# Side-chain edits to a nanobody directed at response regulator UvrY

The nanobody covers a surface of the Chloroflexota response regulator UvrY that is built mostly from loops. A stretch containing tryptophan, serine, proline and glycine forms its centre, with charged side chains nearby. All structures and changes in binding described here are computed, and none has been measured.

Target sequence: MRMRILIADDQPKVRFALRVALERQPGSKVVSEAIDTTELLTQARSIHPDILLLDWSLPGIPAPDLLRELRRVCGEIAVIVLSEKPEIKPAALAVGADAFVSKGDPPEHLLEAINTCWRKQEENIGKKLQTATDPTQATNESKK

Starting nanobody: EVQLVESGGGLVQAGGSLRLSCVASGIFLRDTQNAWYRQPPGNERDWVATIKRKRTYYADSVKGRFTVSRDNAKNTLYLQMNSLEPEDTATYYCWDHDNFIWGQGTLVTVSS

Numbering runs sequentially along each chain, without an antibody scheme. In the starting model, all three binder CDRs reach the target loop from Trp56 to Pro62, as do binder framework residues Tyr37 and Trp47. Each trial edits the baseline, the best design up to that point.

## Trial 1: p.Phe100Val

Binder Phe100, in CDR3, rests against target Trp56 and Ile88. The model suggests that p.Phe100Val raises affinity, and the edit enters the baseline.

Valine touches target Ala91 instead. Binder Tyr37 gains a hydrogen bond to target Asp65, while binder Thr50 and His97 settle against target Gly60 and Pro62, respectively. The smaller side chain may let the nanobody seat more closely.

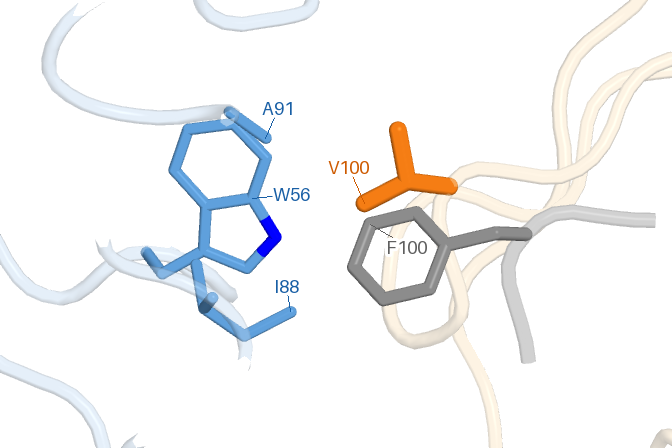
Edit p.Phe100Val, with the old side chain gray, the new one orange, and target Trp56, Ile88 and Ala91 blue. The close-ups each come from a single predicted structure, whose polar contacts are dashed; a bond that most other predictions lack is treated as absent in the text.

## Trial 2: p.Tyr57Phe

Binder Tyr57, in CDR2, hydrogen-bonds to target Asp36 and lies across Asp36, Pro59 and Gly60. Benchmarked against the baseline, the p.Tyr57Phe variant ranks about equally for predicted binding, so tyrosine stays.

Phenylalanine preserves the packing without the hydrogen bond, and binder Arg55 gains a salt bridge to target Asp36. The hydroxyl appears dispensable, although that bridge may compensate for it.

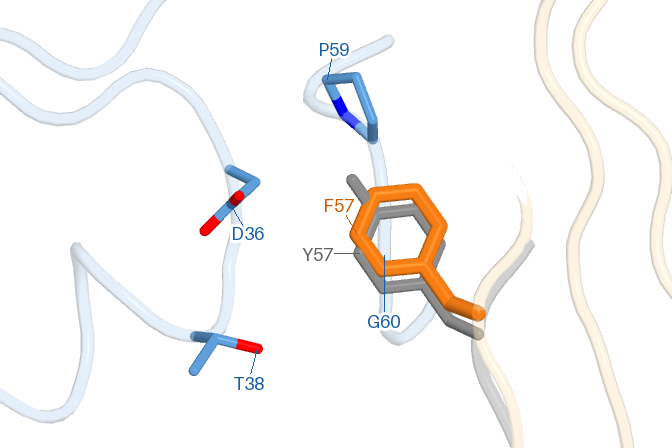
Edit p.Tyr57Phe beside target Asp36, Thr38, Pro59 and Gly60.

## Trial 3: p.Thr32Arg

Binder Thr32, in CDR1, has no lasting contact with the target. The p.Thr32Arg edit is expected to make the nanobody a much looser binder than the baseline and is discarded.

Arginine places a positive charge near target Lys85, and the contacts that binder Tyr37, Thr50 and His97 gained in trial 1 disappear. Repulsion probably unsettles the interface.

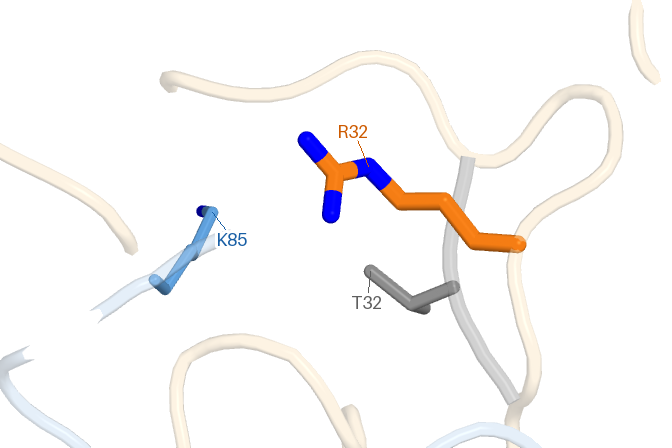
Edit p.Thr32Arg near target Lys85.

## Trial 4: p.Asn34Val

Binder Asn34, also in CDR1, does not consistently reach the target. Against the baseline, p.Asn34Val is predicted to leave binding essentially unchanged and is not adopted.

Valine likewise stays off the target, which may explain the tolerance. Binder His97 loses its contact with target Ala63 at no evident cost.

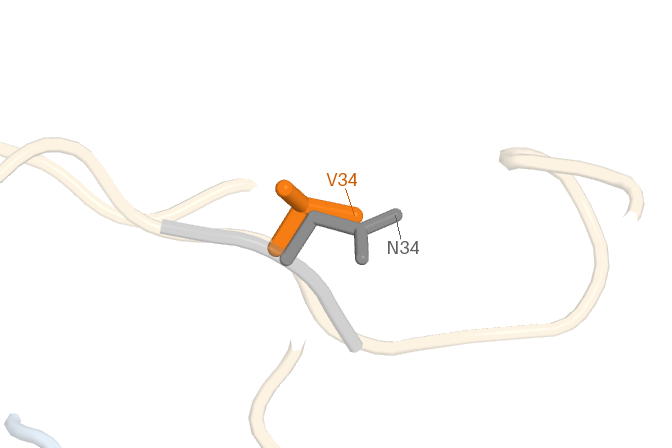
Edit p.Asn34Val, with no target residue near enough to draw.

## Trial 5: p.Asp98Glu

Binder Asp98, in CDR3, hydrogen-bonds to target Ser57. The model suggests that p.Asp98Glu leaves affinity far lower than before, so aspartate stays.

Glutamate retains that bond, but binder His97 leaves target Pro62 and Ala63, and binder Asn99 loses a hydrogen bond to target Lys85. With the charge unchanged, the extra methylene plausibly displaces neighbouring CDR3 residues.

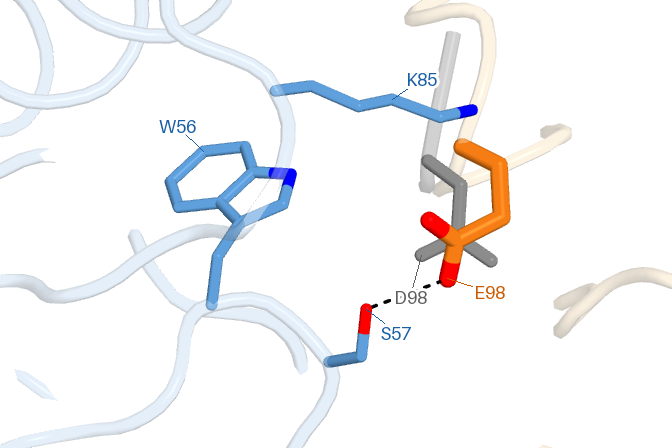
Edit p.Asp98Glu with target Trp56, Ser57 and Lys85.

## Trial 6: p.Tyr57His

The ring of binder Tyr57 covers target Asp36, Pro59 and Gly60, with a hydrogen bond to Asp36. Compared with the baseline, the p.Tyr57His variant ranks lower for predicted binding and is set aside.

Histidine still hydrogen-bonds to target Asp36 but packs against only Pro59 and Gly60, and binder Asn99 loses its bond to target Lys85. Taken with the phenylalanine result, this suggests that ring coverage matters more than hydrogen bonding here.

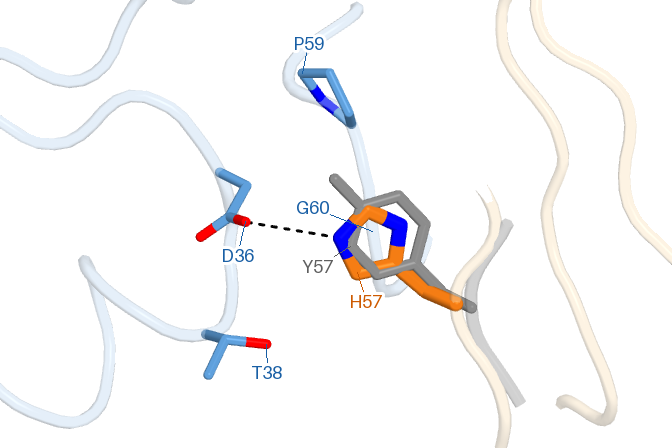
Edit p.Tyr57His beside target Asp36, Thr38, Pro59 and Gly60.

## Trial 7: p.Tyr57Asp

The p.Tyr57Asp edit puts a carboxylate where the binder's ring meets target Asp36, Pro59 and Gly60. It is expected to make binding much looser than the baseline's and is dropped.

Aspartate touches only target Gly60. Binder Arg55 gains a salt bridge to target Asp36, but binder Gln33 loses hydrogen bonds to the backbone of target Leu58 and Gly60. Lost packing and a like charge near target Asp36 probably both contribute.

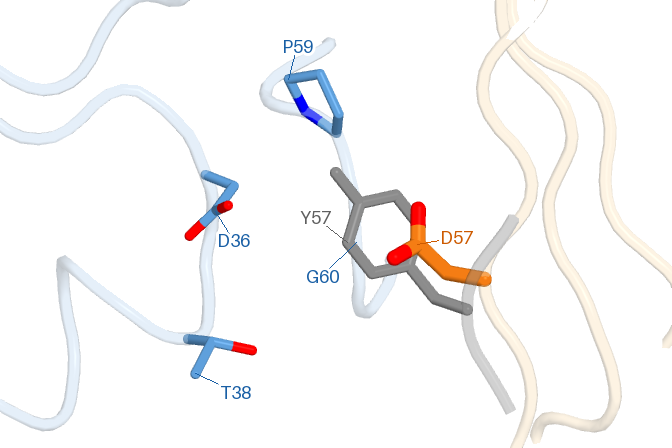
Edit p.Tyr57Asp beside target Asp36, Thr38, Pro59 and Gly60.

## Trial 8: p.Tyr57Leu

With p.Tyr57Leu, a branched aliphatic chain replaces the binder's ring over target Asp36, Pro59 and Gly60. The nanobody is predicted to be a far poorer binder than the baseline, which stands.

The variant cannot be placed reliably on the target, so its contacts are unknown. Hydrophobicity alone seems not to substitute for a flat aromatic face.

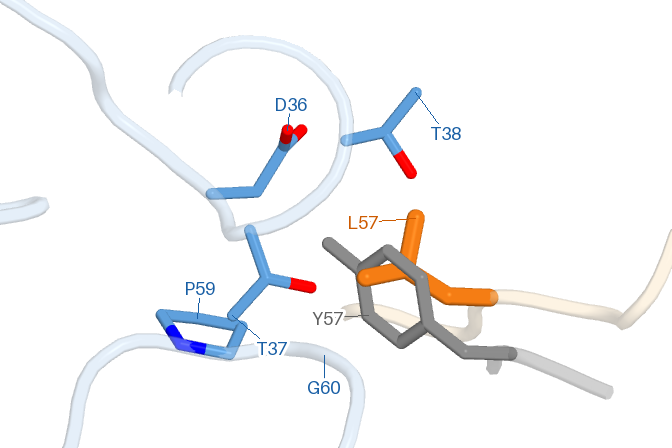
Edit p.Tyr57Leu beside target Asp36, Thr37, Thr38, Pro59 and Gly60.

## Trial 9: p.Tyr57Ala

The p.Tyr57Ala edit leaves a methyl group where binder Tyr57 meets target Asp36, Pro59 and Gly60. Modelled affinity falls far below its previous level, and tyrosine is retained.

No dependable binding arrangement emerges here either. Contacts therefore cannot explain the result, though it fits a need for the ring.

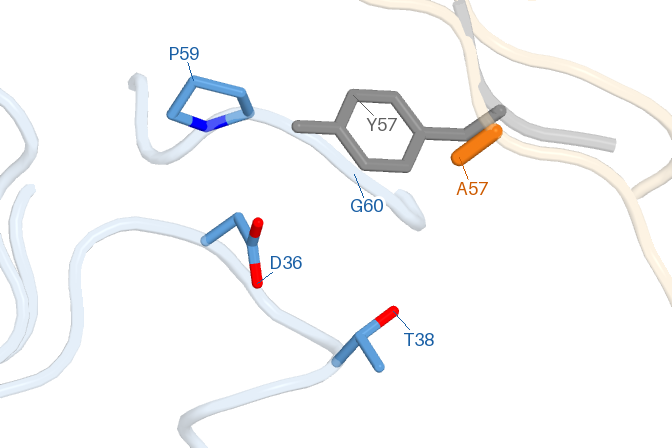
Edit p.Tyr57Ala beside target Asp36, Thr38, Pro59 and Gly60.

## Trial 10: p.Lys52Gln

Binder Lys52, in CDR2, forms a salt bridge with target Asp10, hydrogen-bonds to the target's Ser57 backbone and leans on its Pro59. Benchmarked against the baseline, the p.Lys52Gln variant ranks far lower for predicted binding and is rejected.

Glutamine keeps the latter contacts but cannot form the salt bridge, and binder Gln33 loses its bond to the backbone of target Gly60. The missing charge is the likeliest cause.

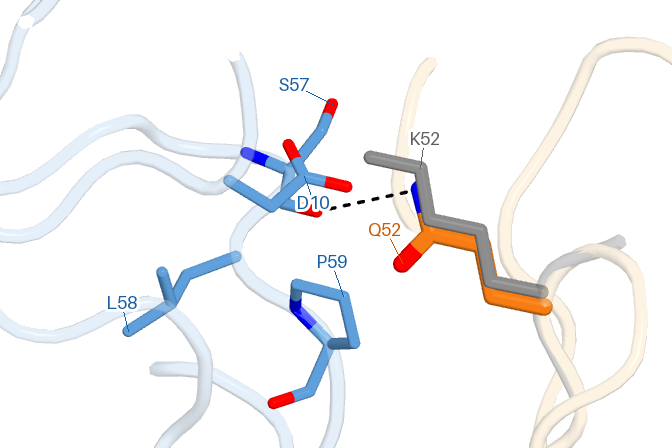
Edit p.Lys52Gln with target Asp10, Ser57, Leu58 and Pro59.

## Trial 11: p.Gln33Leu

Binder Gln33, in CDR1, hydrogen-bonds to the backbone of target Ser57, Leu58 and Gly60. The p.Gln33Leu edit is expected to make the nanobody a tighter binder, and it joins p.Phe100Val in the baseline.

Leucine gives up those bonds and packs against target Ser57. Burying an amide means stripping it of water, so glutamine's bonds may yield less net benefit than a well-fitting nonpolar side chain.

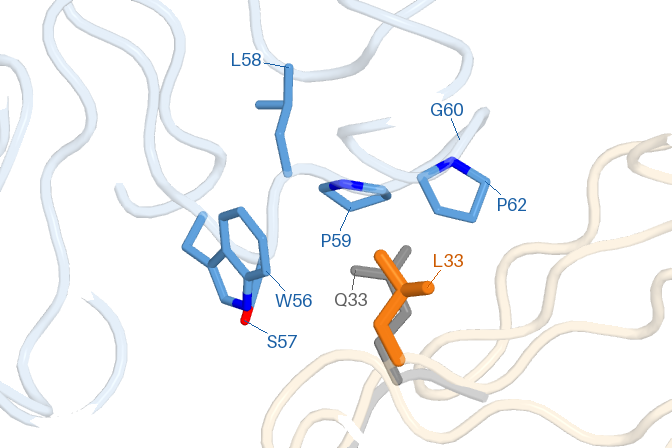
Edit p.Gln33Leu with target Trp56, Ser57, Leu58, Pro59 and Gly60.

## Trial 12: p.Asp98Glu with Leu33

In this baseline, binder Asp98 hydrogen-bonds to target Ser57 and, through its own backbone, to target Lys85. Here p.Asp98Glu is predicted to give a poorer binder and is not kept.

Glutamate holds only the bond to target Ser57. Packing is also lost between binder Tyr37 and target Asp65, and between binder Trp95 and target Pro62. The penalty is milder than in trial 5, but added length again seems to disturb the fit.

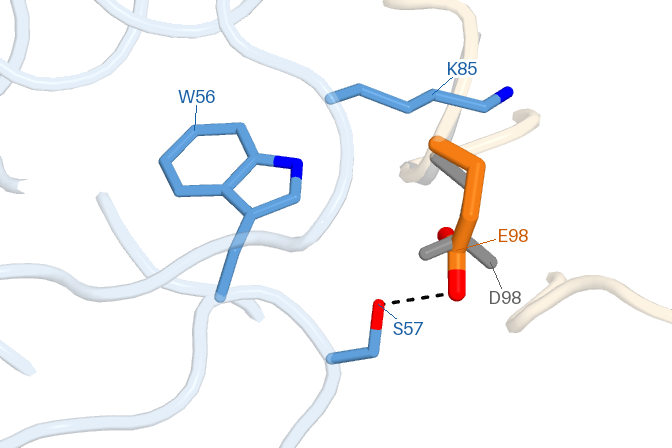
Edit p.Asp98Glu near target Trp56, Ser57 and Lys85.

## Trial 13: p.Tyr57Asp with Leu33

Binder Tyr57 still spans target Asp36, Pro59 and Gly60. The model suggests that p.Tyr57Asp leaves affinity far lower than before, and the baseline stands.

Aspartate again reaches only target Gly60. Binder Arg55 trades a hydrogen bond to the backbone of target Ile35 for a salt bridge with target Asp36, which apparently cannot make up for the ring.

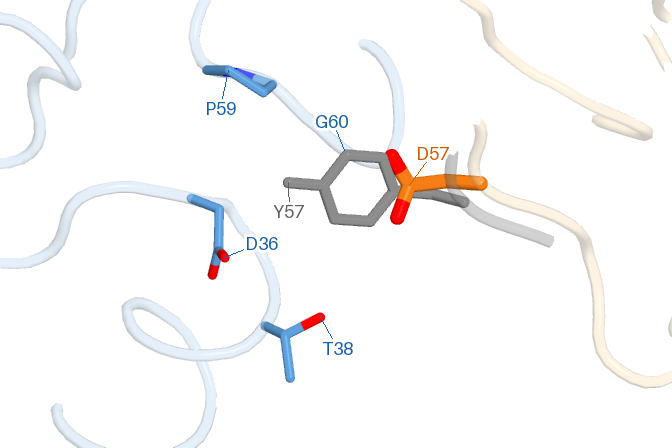
Edit p.Tyr57Asp near target Asp36, Thr38, Pro59 and Gly60.

## Trial 14: p.His97Asn

Binder His97, in CDR3, touches target Trp56, Pro62 and Ala63, and its hydrogen bonds with Trp56 involve the backbone of each residue. Compared with the baseline, the p.His97Asn variant ranks higher for predicted binding and is carried forward.

Asparagine preserves the bonds and packing at target Trp56 while releasing Pro62 and Ala63. A compact amide may make those bonds with less strain, but the contacts alone do not explain the gain.

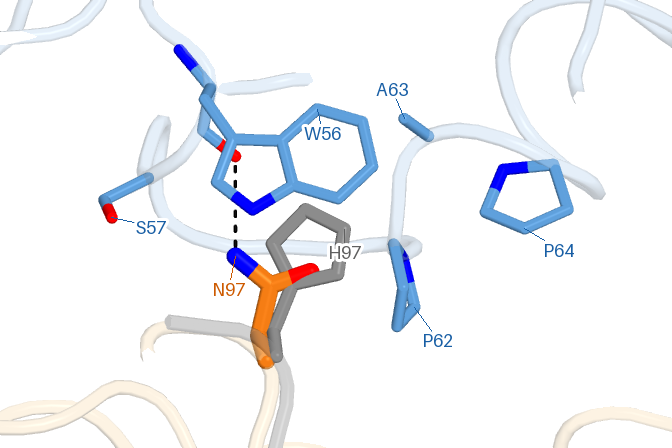
Edit p.His97Asn with target Trp56, Ser57, Pro62 and Ala63.

## Trial 15: p.Leu33Thr

Binder Leu33 sits against target Ser57. The p.Leu33Thr edit is expected to make the nanobody a looser binder than the baseline, so leucine stays.

Threonine only grazes target Ser57. Binder Arg55 loses its contacts with target Ile35 and Pro59, and binder Trp95 leaves target Pro62. The shorter, more polar side chain probably underfills the site.

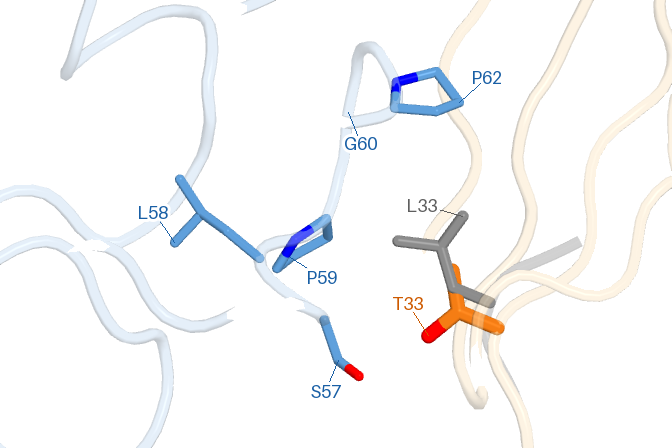
Edit p.Leu33Thr with target Ser57, Leu58, Pro59, Gly60 and Pro62.

## Trial 16: p.Asn99Ser

Binder Asn99, in CDR3, hydrogen-bonds to target Lys85. Against the baseline, p.Asn99Ser is predicted to leave binding about the same and is not adopted.

Serine makes no persistent contact. Binder Asp98 exchanges its backbone bond to target Lys85 for a salt bridge, and binder Asn97 gains a hydrogen bond to target Ser57. These shifts may offset the loss.

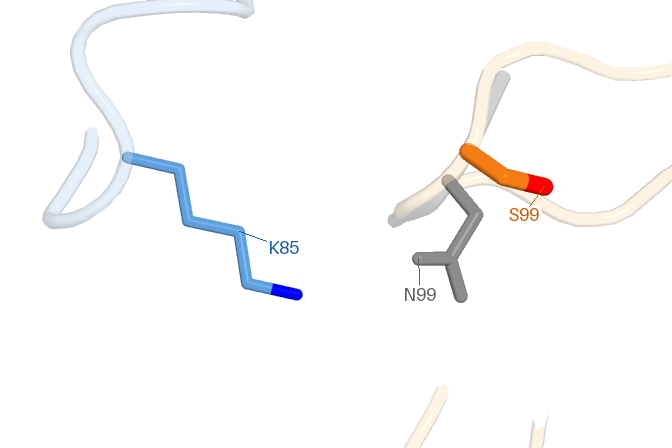
Edit p.Asn99Ser near target Lys85.

## Trial 17: p.Lys52Gln with Leu33 and Asn97

Binder Lys52 still pairs with target Asp10 and contacts target Ser57 and Pro59. The model suggests that p.Lys52Gln sharply lowers affinity, so lysine remains.

Glutamine keeps only the bond to the target's Ser57 backbone. Binder Asp98 and Asn99 also lose their bonds to target Lys85, as does binder Arg55 to target Ile35. The salt bridge appears to be an anchor in both backgrounds.

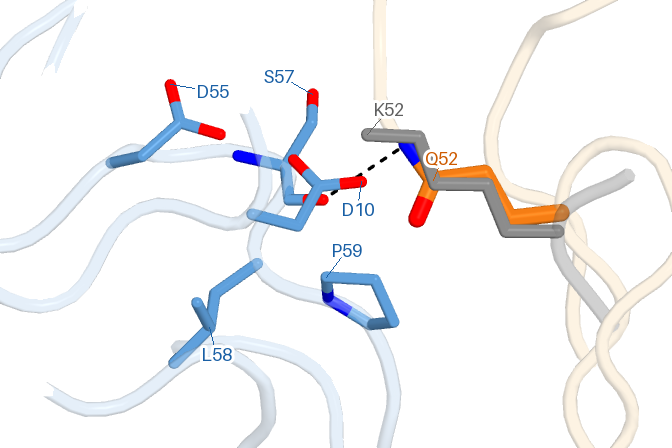
Edit p.Lys52Gln with target Asp10, Asp55, Ser57 and Pro59.

## Trial 18: p.Arg55His

Binder Arg55, in CDR2, hydrogen-bonds to the backbone of target Ile35 and touches target Pro59. Benchmarked against the baseline, the p.Arg55His variant ranks about equally for predicted binding, and arginine stays.

Histidine holds no stable contact with the target, suggesting that the arginine's interactions contribute little.

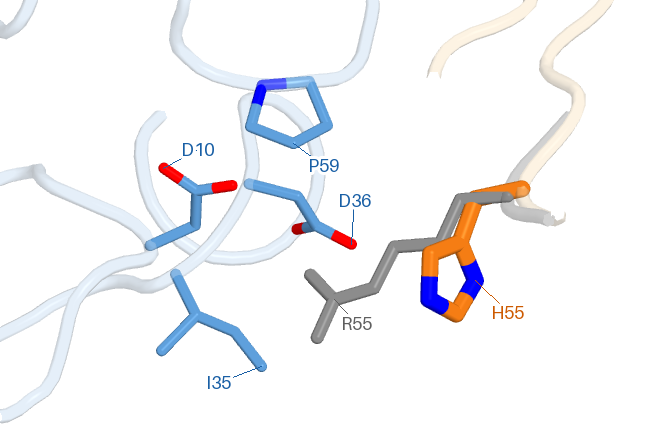
Edit p.Arg55His with target Asp10, Ile35, Asp36 and Pro59.

## The p.Gln33Leu/p.His97Asn/p.Phe100Val design

The best design overall carries p.Gln33Leu/p.His97Asn/p.Phe100Val. It ranks far above the starting nanobody for predicted binding, and its interface is modelled with confidence.

Final sequence: EVQLVESGGGLVQAGGSLRLSCVASGIFLRDTLNAWYRQPPGNERDWVATIKRKRTYYADSVKGRFTVSRDNAKNTLYLQMNSLEPEDTATYYCWDNDNVIWGQGTLVTVSS

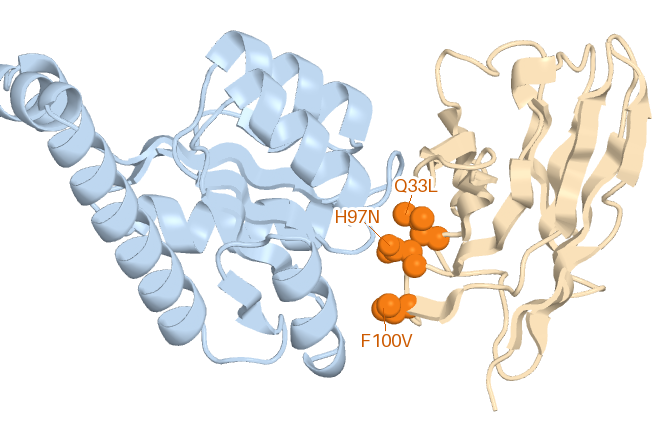
The final complex, with the target pale blue, the binder pale orange and side chains that differ from the start as orange spheres.

## What the target asks of a binder

In binder CDR2, the predictions favor a positive charge at position 52 to pair with target Asp10, and a six-membered aromatic ring at position 57 to cover target Asp36, Pro59 and Gly60. Tyrosine and phenylalanine serve about equally. At binder position 33, leucine against target Ser57 is preferred to glutamine or threonine, even though glutamine offers hydrogen bonds.

In CDR3, they favor compact side chains: asparagine at 97 facing target Trp56, aspartate at 98 facing target Ser57 and Lys85, and valine at 100 facing target Ala91. Binder Tyr37, Trp47, Thr50 and Trp95 complete the modelled interface between target Gly60 and Asp65, although no edit tests them. Binder positions 34, 55 and 99 each tolerate the one substitute tried.

The predictions argue against arginine at binder position 32, near target Lys85, against neutralizing position 52, and against lengthening the acid at 98. At position 57 they disfavor histidine and, much more strongly, aspartate, leucine and alanine.